# An antibody Fv against molybdopterin synthase subunit MoaD

The target, bacterial MoaD, whose residues appear without a prefix: MATVIIPTPLRKFTNNTAKLEVKAENIQQTVDELTLNFPDLKKHLLDEKGQIRSFVNIFVGNDDIRDLQQEQTSVKTDTVISIVPAIAGGYA

The starting Fv, with heavy (H:) and light (L:) chains each numbered sequentially: VH: DVKLVESGGGLVKLGGSLKLSCAASGFNFRFSTMSWVRQTPEKRLELVAVIDPNSRKIYYPDTVKGRFTISRDNAQNTLYLQMSSLKSEDTALYYCARLEQYFEIYIDYWGQGTTLTVSS VL: DVVMTQTPLSLPVSLGDQASISCRSSQSLLNEEGDNALHWYLQKPGQSPKLLIYKVSDRASGVPDRFSGSGSGTDFTLKISRVEAEDLGVYFCSQGRKLPITFGGGTKLEIK

Predicted complex (target, then binder):
Amino acid sequence: MATVIIPTPLRKFTNNTAKLEVKAENIQQTVDELTLNFPDLKKHLLDEKGQIRSFVNIFVGNDDIRDLQQEQTSVKTDTVISIVPAIAGGYA
Amino acid sequence: DVKLVESGGGLVKLGGSLKLSCAASGFNFRFSTMSWVRQTPEKRLELVAVIDPNSRKIYYPDTVKGRFTISRDNAQNTLYLQMSSLKSEDTALYYCARLEQYFEIYIDYWGQGTTLTVSS
Amino acid sequence: DVVMTQTPLSLPVSLGDQASISCRSSQSLLNEEGDNALHWYLQKPGQSPKLLIYKVSDRASGVPDRFSGSGSGTDFTLKISRVEAEDLGVYFCSQGRKLPITFGGGTKLEIK
């Protein structure tokens, strides 16, 4: 199972869990499993079109998936996936 | 334990340049939002710069935009501030700071600070 | 930029007194999640600032429960129920709703 590291501000939506295990073959499947298991997390990871929000960074190891294959980036048993908030320039 | 240790401060002439460094340890620097905050001689606190973990998003207030450059070396766990075209108003104690953000923005750790004095 | 106004600028107290510090913002600090992005820092003499309270009322790790925060929108208060010598220093409020984050001018808590 791959490991997903949840950022501190979002841990309240994962029962205060910092590290989660997922069975996934890519980042799309990882996000699908997370939002299925933790529905309140969905609006914080995905926009209304189901795409990863621009204010969310996802890393495989030390690499941003935007520099890899995006949602199709491979995930293996020893993969560590880090979800990291980006600077939000937004005011409501 | 989280540690943020600034260095590189000193006395610099008007219009001069100086580079500050901040050595980070005790946390995952690679995935942390980092910033510089300064405290003026009048004791007022001011944000100087913010940088994302991957350096893709950077923020500067207008007072330093175009003169200061924040950067980071994630392999060495080091944050930098390159300052140029220094003005007397830049005299301050400069803190390295870790930001928590997403819903709201706050500093959860401050370094000890390093002093910049800009002389005429 | 959001302007943060603290009162009083100086607050002389006796040890054991209750202390109250006011912070006002020029704009509402309420975010879309229903939280107010108002934070408090304490700078003890000769030290750097440290996080004291975040999101109005949440105490940072190691902060005793004699510190409490309240308020919403544009008006916020920090209270210390029984001042101890270790509480002396300068208190800053800060807004984290918008970049640049901005700080109040500080309130110096000092012994009479």

Every structure and binding outcome described here came from computational prediction, and none was measured.

## CDR-H2 and the edge of CDR-H3

With H:R56E, the binder was predicted to hold the target less well than the starting design, which served as the reference. In CDR-H2, H:R56 had formed salt bridges with D64 and D67, whereas glutamate paired with R66. H:D52 also lost its hydrogen bond to the I87 backbone. The new pairing apparently did not repay placing a negative charge near two aspartates.

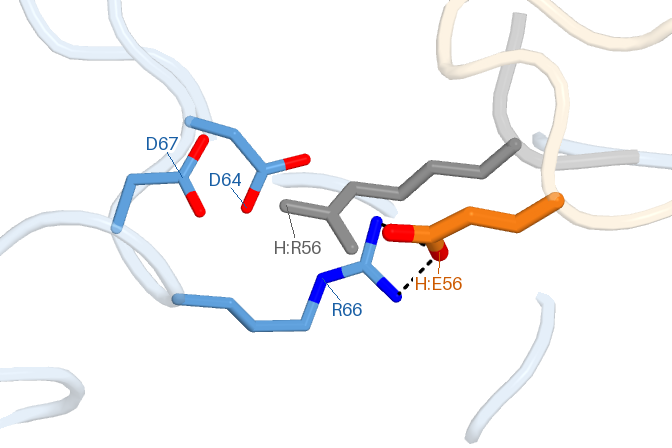
H:R56E beside target D64, R66 and D67, with the old side chain gray, the new one orange and target residues blue. The close-ups each come from a single predicted structure, whose polar contacts are dashed; the description keeps to bonds found in a majority of the models.

When H:E100I was modeled in CDR-H3, the complex was destabilized. Glutamate had only grazed T8 and P9, and isoleucine merely brushed P9, burying little of its hydrophobic surface. Neighboring residues gained contacts while the H:D52 bond to I87 disappeared, leaving no clear cause for the decline.

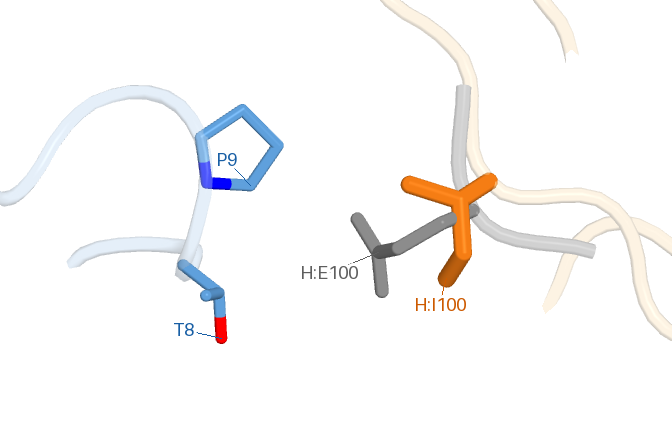
H:E100I with target T8 and P9.

The pair H:R56Y and L:K98V left predicted binding about the same. Tyrosine gave up the salt bridges but lay against R66 and hydrogen-bonded to D67, perhaps a fair exchange in this setting. In CDR-L3, valine lost the lysine's faint contact with Y91. The reference was kept.

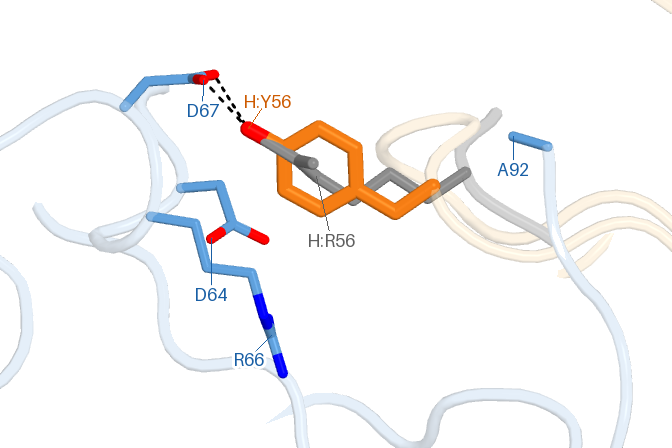
H:R56Y with target D64, R66, D67 and A92.

## CDR-H1 and the target's strands

A variant carrying H:R30V and H:F31R was expected to bind far less strongly. H:R30 had rested on F59 and hydrogen-bonded to the N62 backbone, while H:F31 covered the strand residues F59, S82 and V84. No reliable binding geometry emerged afterward. Putting a charge on this largely nonpolar surface was a plausible cause, although the two substitutions were not separated.

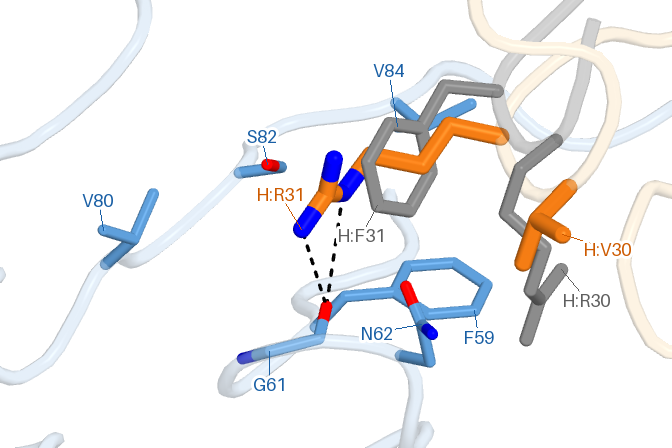
H:R30V and H:F31R with target F59, N62, S82, V84 and nearby residues.

Combining H:R30G with H:E100K compromised predicted binding. Glycine scarcely reached F59 and lost the bond to N62, while lysine found no lasting partner. The missing arginine offered the more visible explanation, but replacing H:E100 had already been unfavorable by itself.

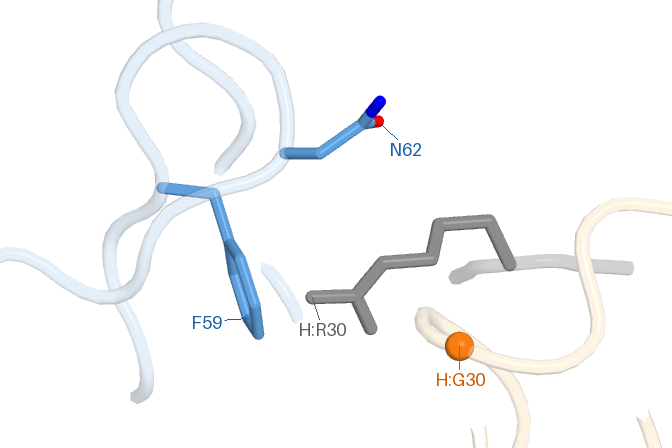
H:R30G with target F59 and N62.

## The tip of CDR-H3 and the I87 loop

When H:Y102Q and L:K98G were modeled together, the complex became less stable. The tyrosine in CDR-H3 had nestled against P9, L10 and P85 and hydrogen-bonded to the H44 backbone. Glutamine retained only P9, suggesting that a flexible polar side chain filled this hydrophobic site poorly. The light-chain glycine gave up only a marginal contact with Y91.

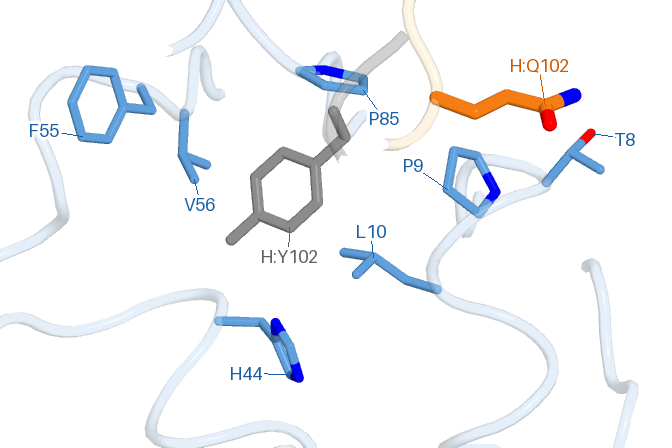
H:Y102Q with target P9, L10, H44, P85 and nearby residues.

H:K57L made little difference to predicted binding and was not retained. Leucine leaned on I87 as lysine had, so a nonpolar chain seemed sufficient for that contact. Elsewhere, H:D52 lost its hold on A86 and I87, while H:E100 gained contact with P9 and H:Q101 with I87.

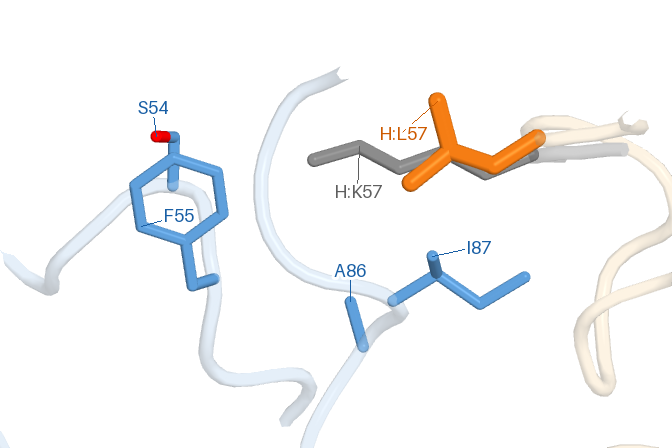
H:K57L with target S54, F55, A86 and I87.

With H:Y102R and L:R97I, the binder was expected to bind much more weakly. The complex could not be modeled with confidence. Because L:R97 had only skimmed G90 and Y91, the likelier cause was replacing the ring among P9, L10 and P85 with a charged group, which is costly to bury.

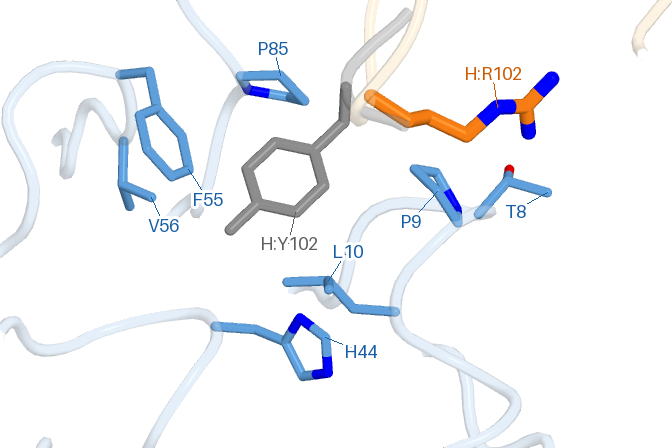
H:Y102R with target P9, L10, H44, P85 and nearby residues.

Introducing H:F103G and L:D35G severely compromised predicted binding. H:F103 had fitted against the helical residues P9, L10, F13 and H44, whereas L:D35 in CDR-L1 had no persistent partner. The variant yielded no dependable pose. Removing the ring probably emptied a hydrophobic site, though either glycine could also have loosened its loop.

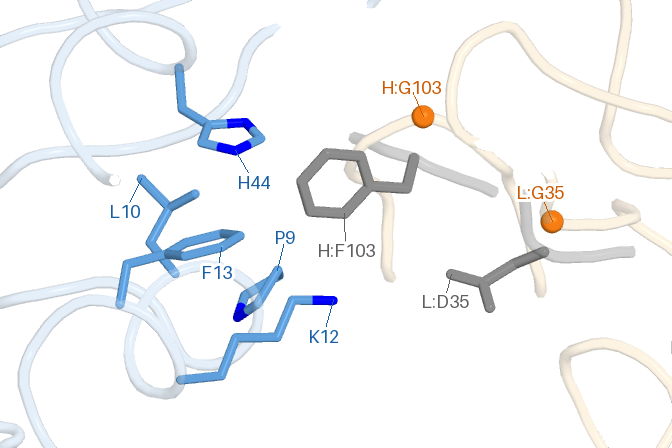
H:F103G and L:D35G with target P9, L10, K12, F13 and H44.

## The surface around F55, F59 and I87

When H:N54T and H:K57R were modeled in CDR-H2, the complex was stabilized. Threonine exchanged the asparagine's hydrogen bond to D64 for packing against N57, while staying on F59. Arginine kept the I87 contact, extended to F55 and hydrogen-bonded to the side chain and backbone of S54. The broader coverage may have outweighed the loss of the H:D52 bond to I87, though neither substitution was tested alone. This variant became the reference.

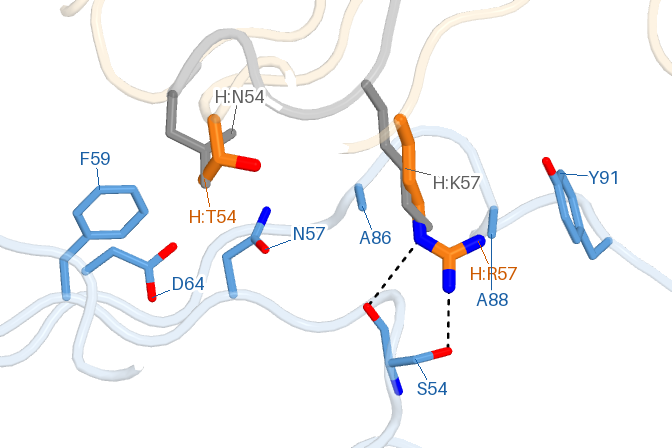
H:N54T and H:K57R with target S54, N57, F59, D64 and nearby residues.

The next substitution, H:Q101V in CDR-H3, helped predicted binding. Glutamine had hydrogen-bonded to the A86 backbone and touched I87, while valine packed against both residues. A compact hydrophobic group apparently suited this nonpolar loop better than an amide that had to shed water to bind. The valine was carried forward.

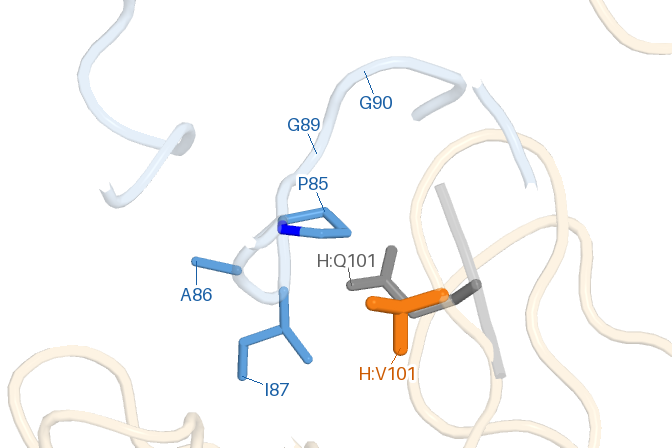
H:Q101V with target P85, A86, I87, G89 and G90.

## The charged margins

Edited with H:R56Y and L:E33T, the reference was expected to bind less strongly. Tyrosine again traded the D64 and D67 salt bridges for packing on R66 and a hydrogen bond to D67. In CDR-L1, glutamate had lain loosely near K12, F13, K43 and H44, but threonine only grazed K12, and H:F103 lost its K12 contact. Since H:R56Y had been tolerated earlier, the loss of an acid near the target's lysines may have mattered, as may the changed background.

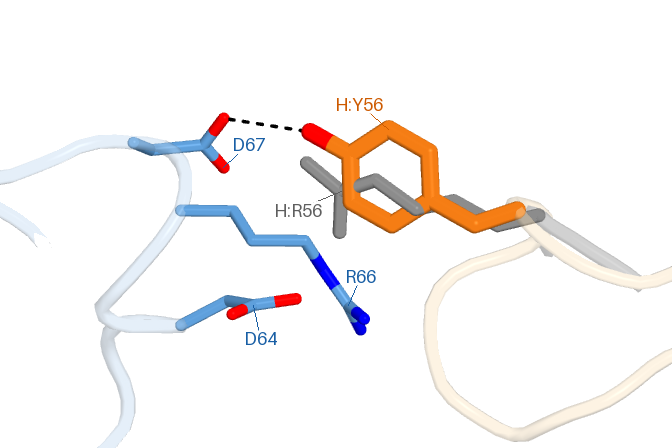
H:R56Y with target D64, R66 and D67.

## The hydrophobic center and its rim

Together, H:V50H and H:Y102F improved predicted binding. Histidine in CDR-H2 met I87, as valine had. Phenylalanine lost the tyrosine's hydrogen bonds to H44 but preserved its packing against P9, L10, H44, F55 and P85, suggesting that the ring mattered more than the hydroxyl. In addition, H:D52 hydrogen-bonded to N57, H:I105 reached I87, and L:D35 formed a salt bridge with K12. The gain could not be assigned to either substitution, and both entered the reference.

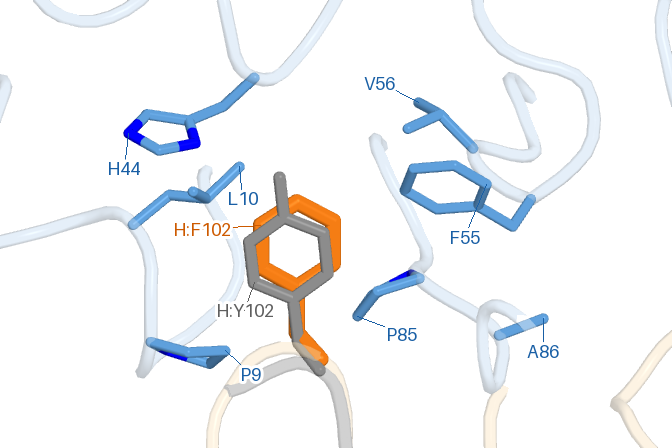
H:Y102F with target P9, L10, H44, F55, P85 and nearby residues.

When H:F31H and H:P53S were modeled, the complex was essentially unaffected. Histidine stayed on F59 and V84 but lost S82. In CDR-H2, serine gave up the proline's contact with V84, instead touching F59 and hydrogen-bonding to N57. These exchanges seemed to balance, and the reference stood.

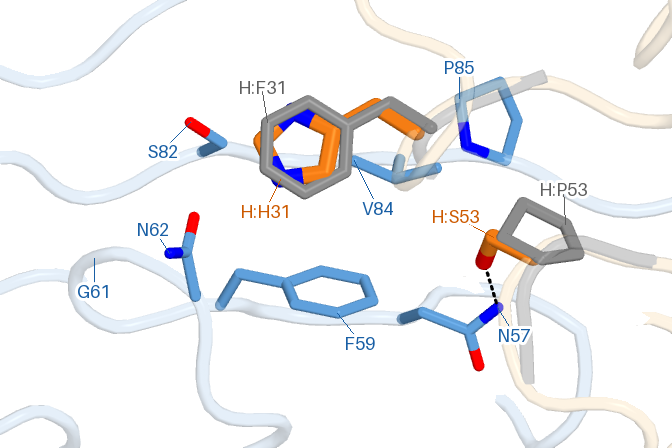
H:F31H and H:P53S with target N57, F59, S82, V84 and nearby residues.

The pair H:R57K and L:R97L scarcely changed predicted binding and was not adopted. Arginine had touched F55 and hydrogen-bonded to S54 and the I87 backbone, whereas lysine simply lay against S54 and Y91. Neither residue at L:97 engaged the target steadily, and the L:D35 salt bridge to K12 was lost. The arginine's hydrogen bonds therefore looked dispensable, cautioning against crediting them for the earlier gain.

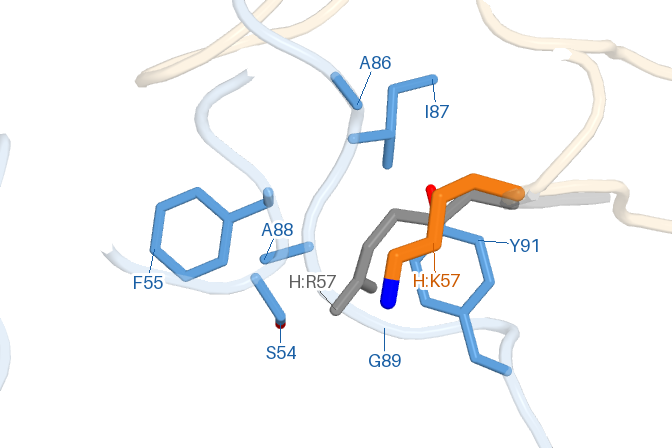
H:R57K with target S54, F55, I87, Y91 and nearby residues.

A variant with H:R57H and H:V101D was expected to bind less strongly. Histidine still reached S54 and F55 and added A86, but lost the bond to I87. Aspartate barely met P9 and I87, where valine had packed against P85, A86 and I87, and H:F102 lost contact with H44 and F55. Given the tolerance seen at H:57, a charge beside the nonpolar loop was the likelier cause. The reference was kept.

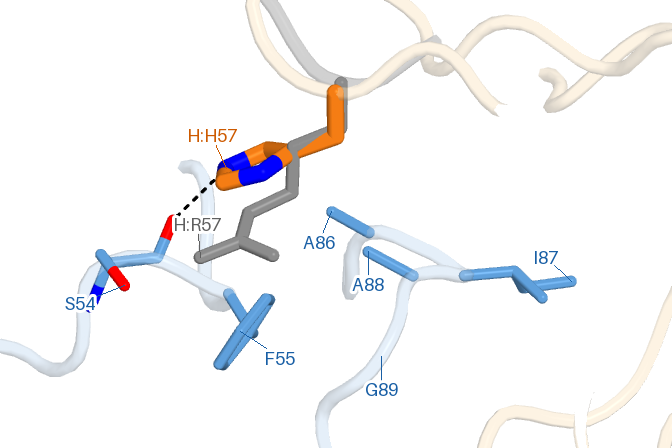
H:R57H with target S54, F55, A86, I87, A88 and G89.

## What the target favored

The best design carried H:V50H, H:N54T, H:K57R, H:Q101V and H:Y102F. It had a confidently modeled interface and was predicted to bind far better than the start.

Its sequence was: VH: DVKLVESGGGLVKLGGSLKLSCAASGFNFRFSTMSWVRQTPEKRLELVAHIDPTSRRIYYPDTVKGRFTISRDNAQNTLYLQMSSLKSEDTALYYCARLEVFFEIYIDYWGQGTTLTVSS VL: DVVMTQTPLSLPVSLGDQASISCRSSQSLLNEEGDNALHWYLQKPGQSPKLLIYKVSDRASGVPDRFSGSGSGTDFTLKISRVEAEDLGVYFCSQGRKLPITFGGGTKLEIK

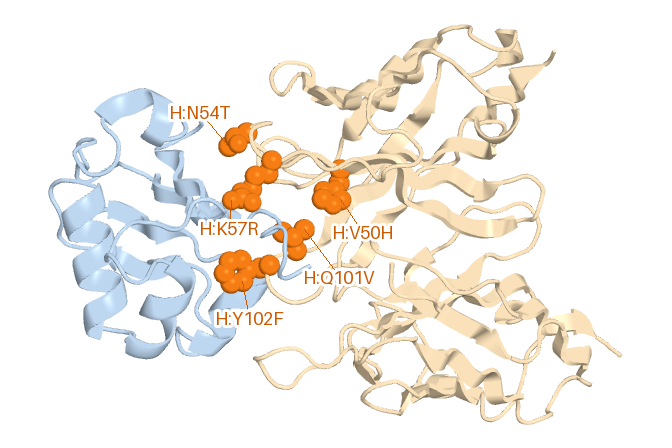
The final complex, with the target pale blue, the binder pale orange and side chains that differ from the start shown as orange spheres.

The predictions favored a hydrophobic center supplied by CDR-H3: aromatic rings at H:102 and H:103 over the patch around P9 and L10, and a compact nonpolar residue at H:101 against P85, A86 and I87. Valine there was the only gain isolated to one substitution. On the strand surface around F59 and V84, they favored keeping H:R30 and a ring at H:31, either phenylalanine or histidine. H:T54 and H:H50 were supported only as members of pairs.

At the rim, arginine at H:56 suited D64 and D67, with tyrosine tolerated in one setting, while H:57 accepted several long side chains. The predictions argued against an acid at H:56 and against replacing H:E100, despite its sparse contacts. They also disfavored variants that put a charge at H:31, H:101 or H:102, or removed either aromatic ring from the tip of CDR-H3.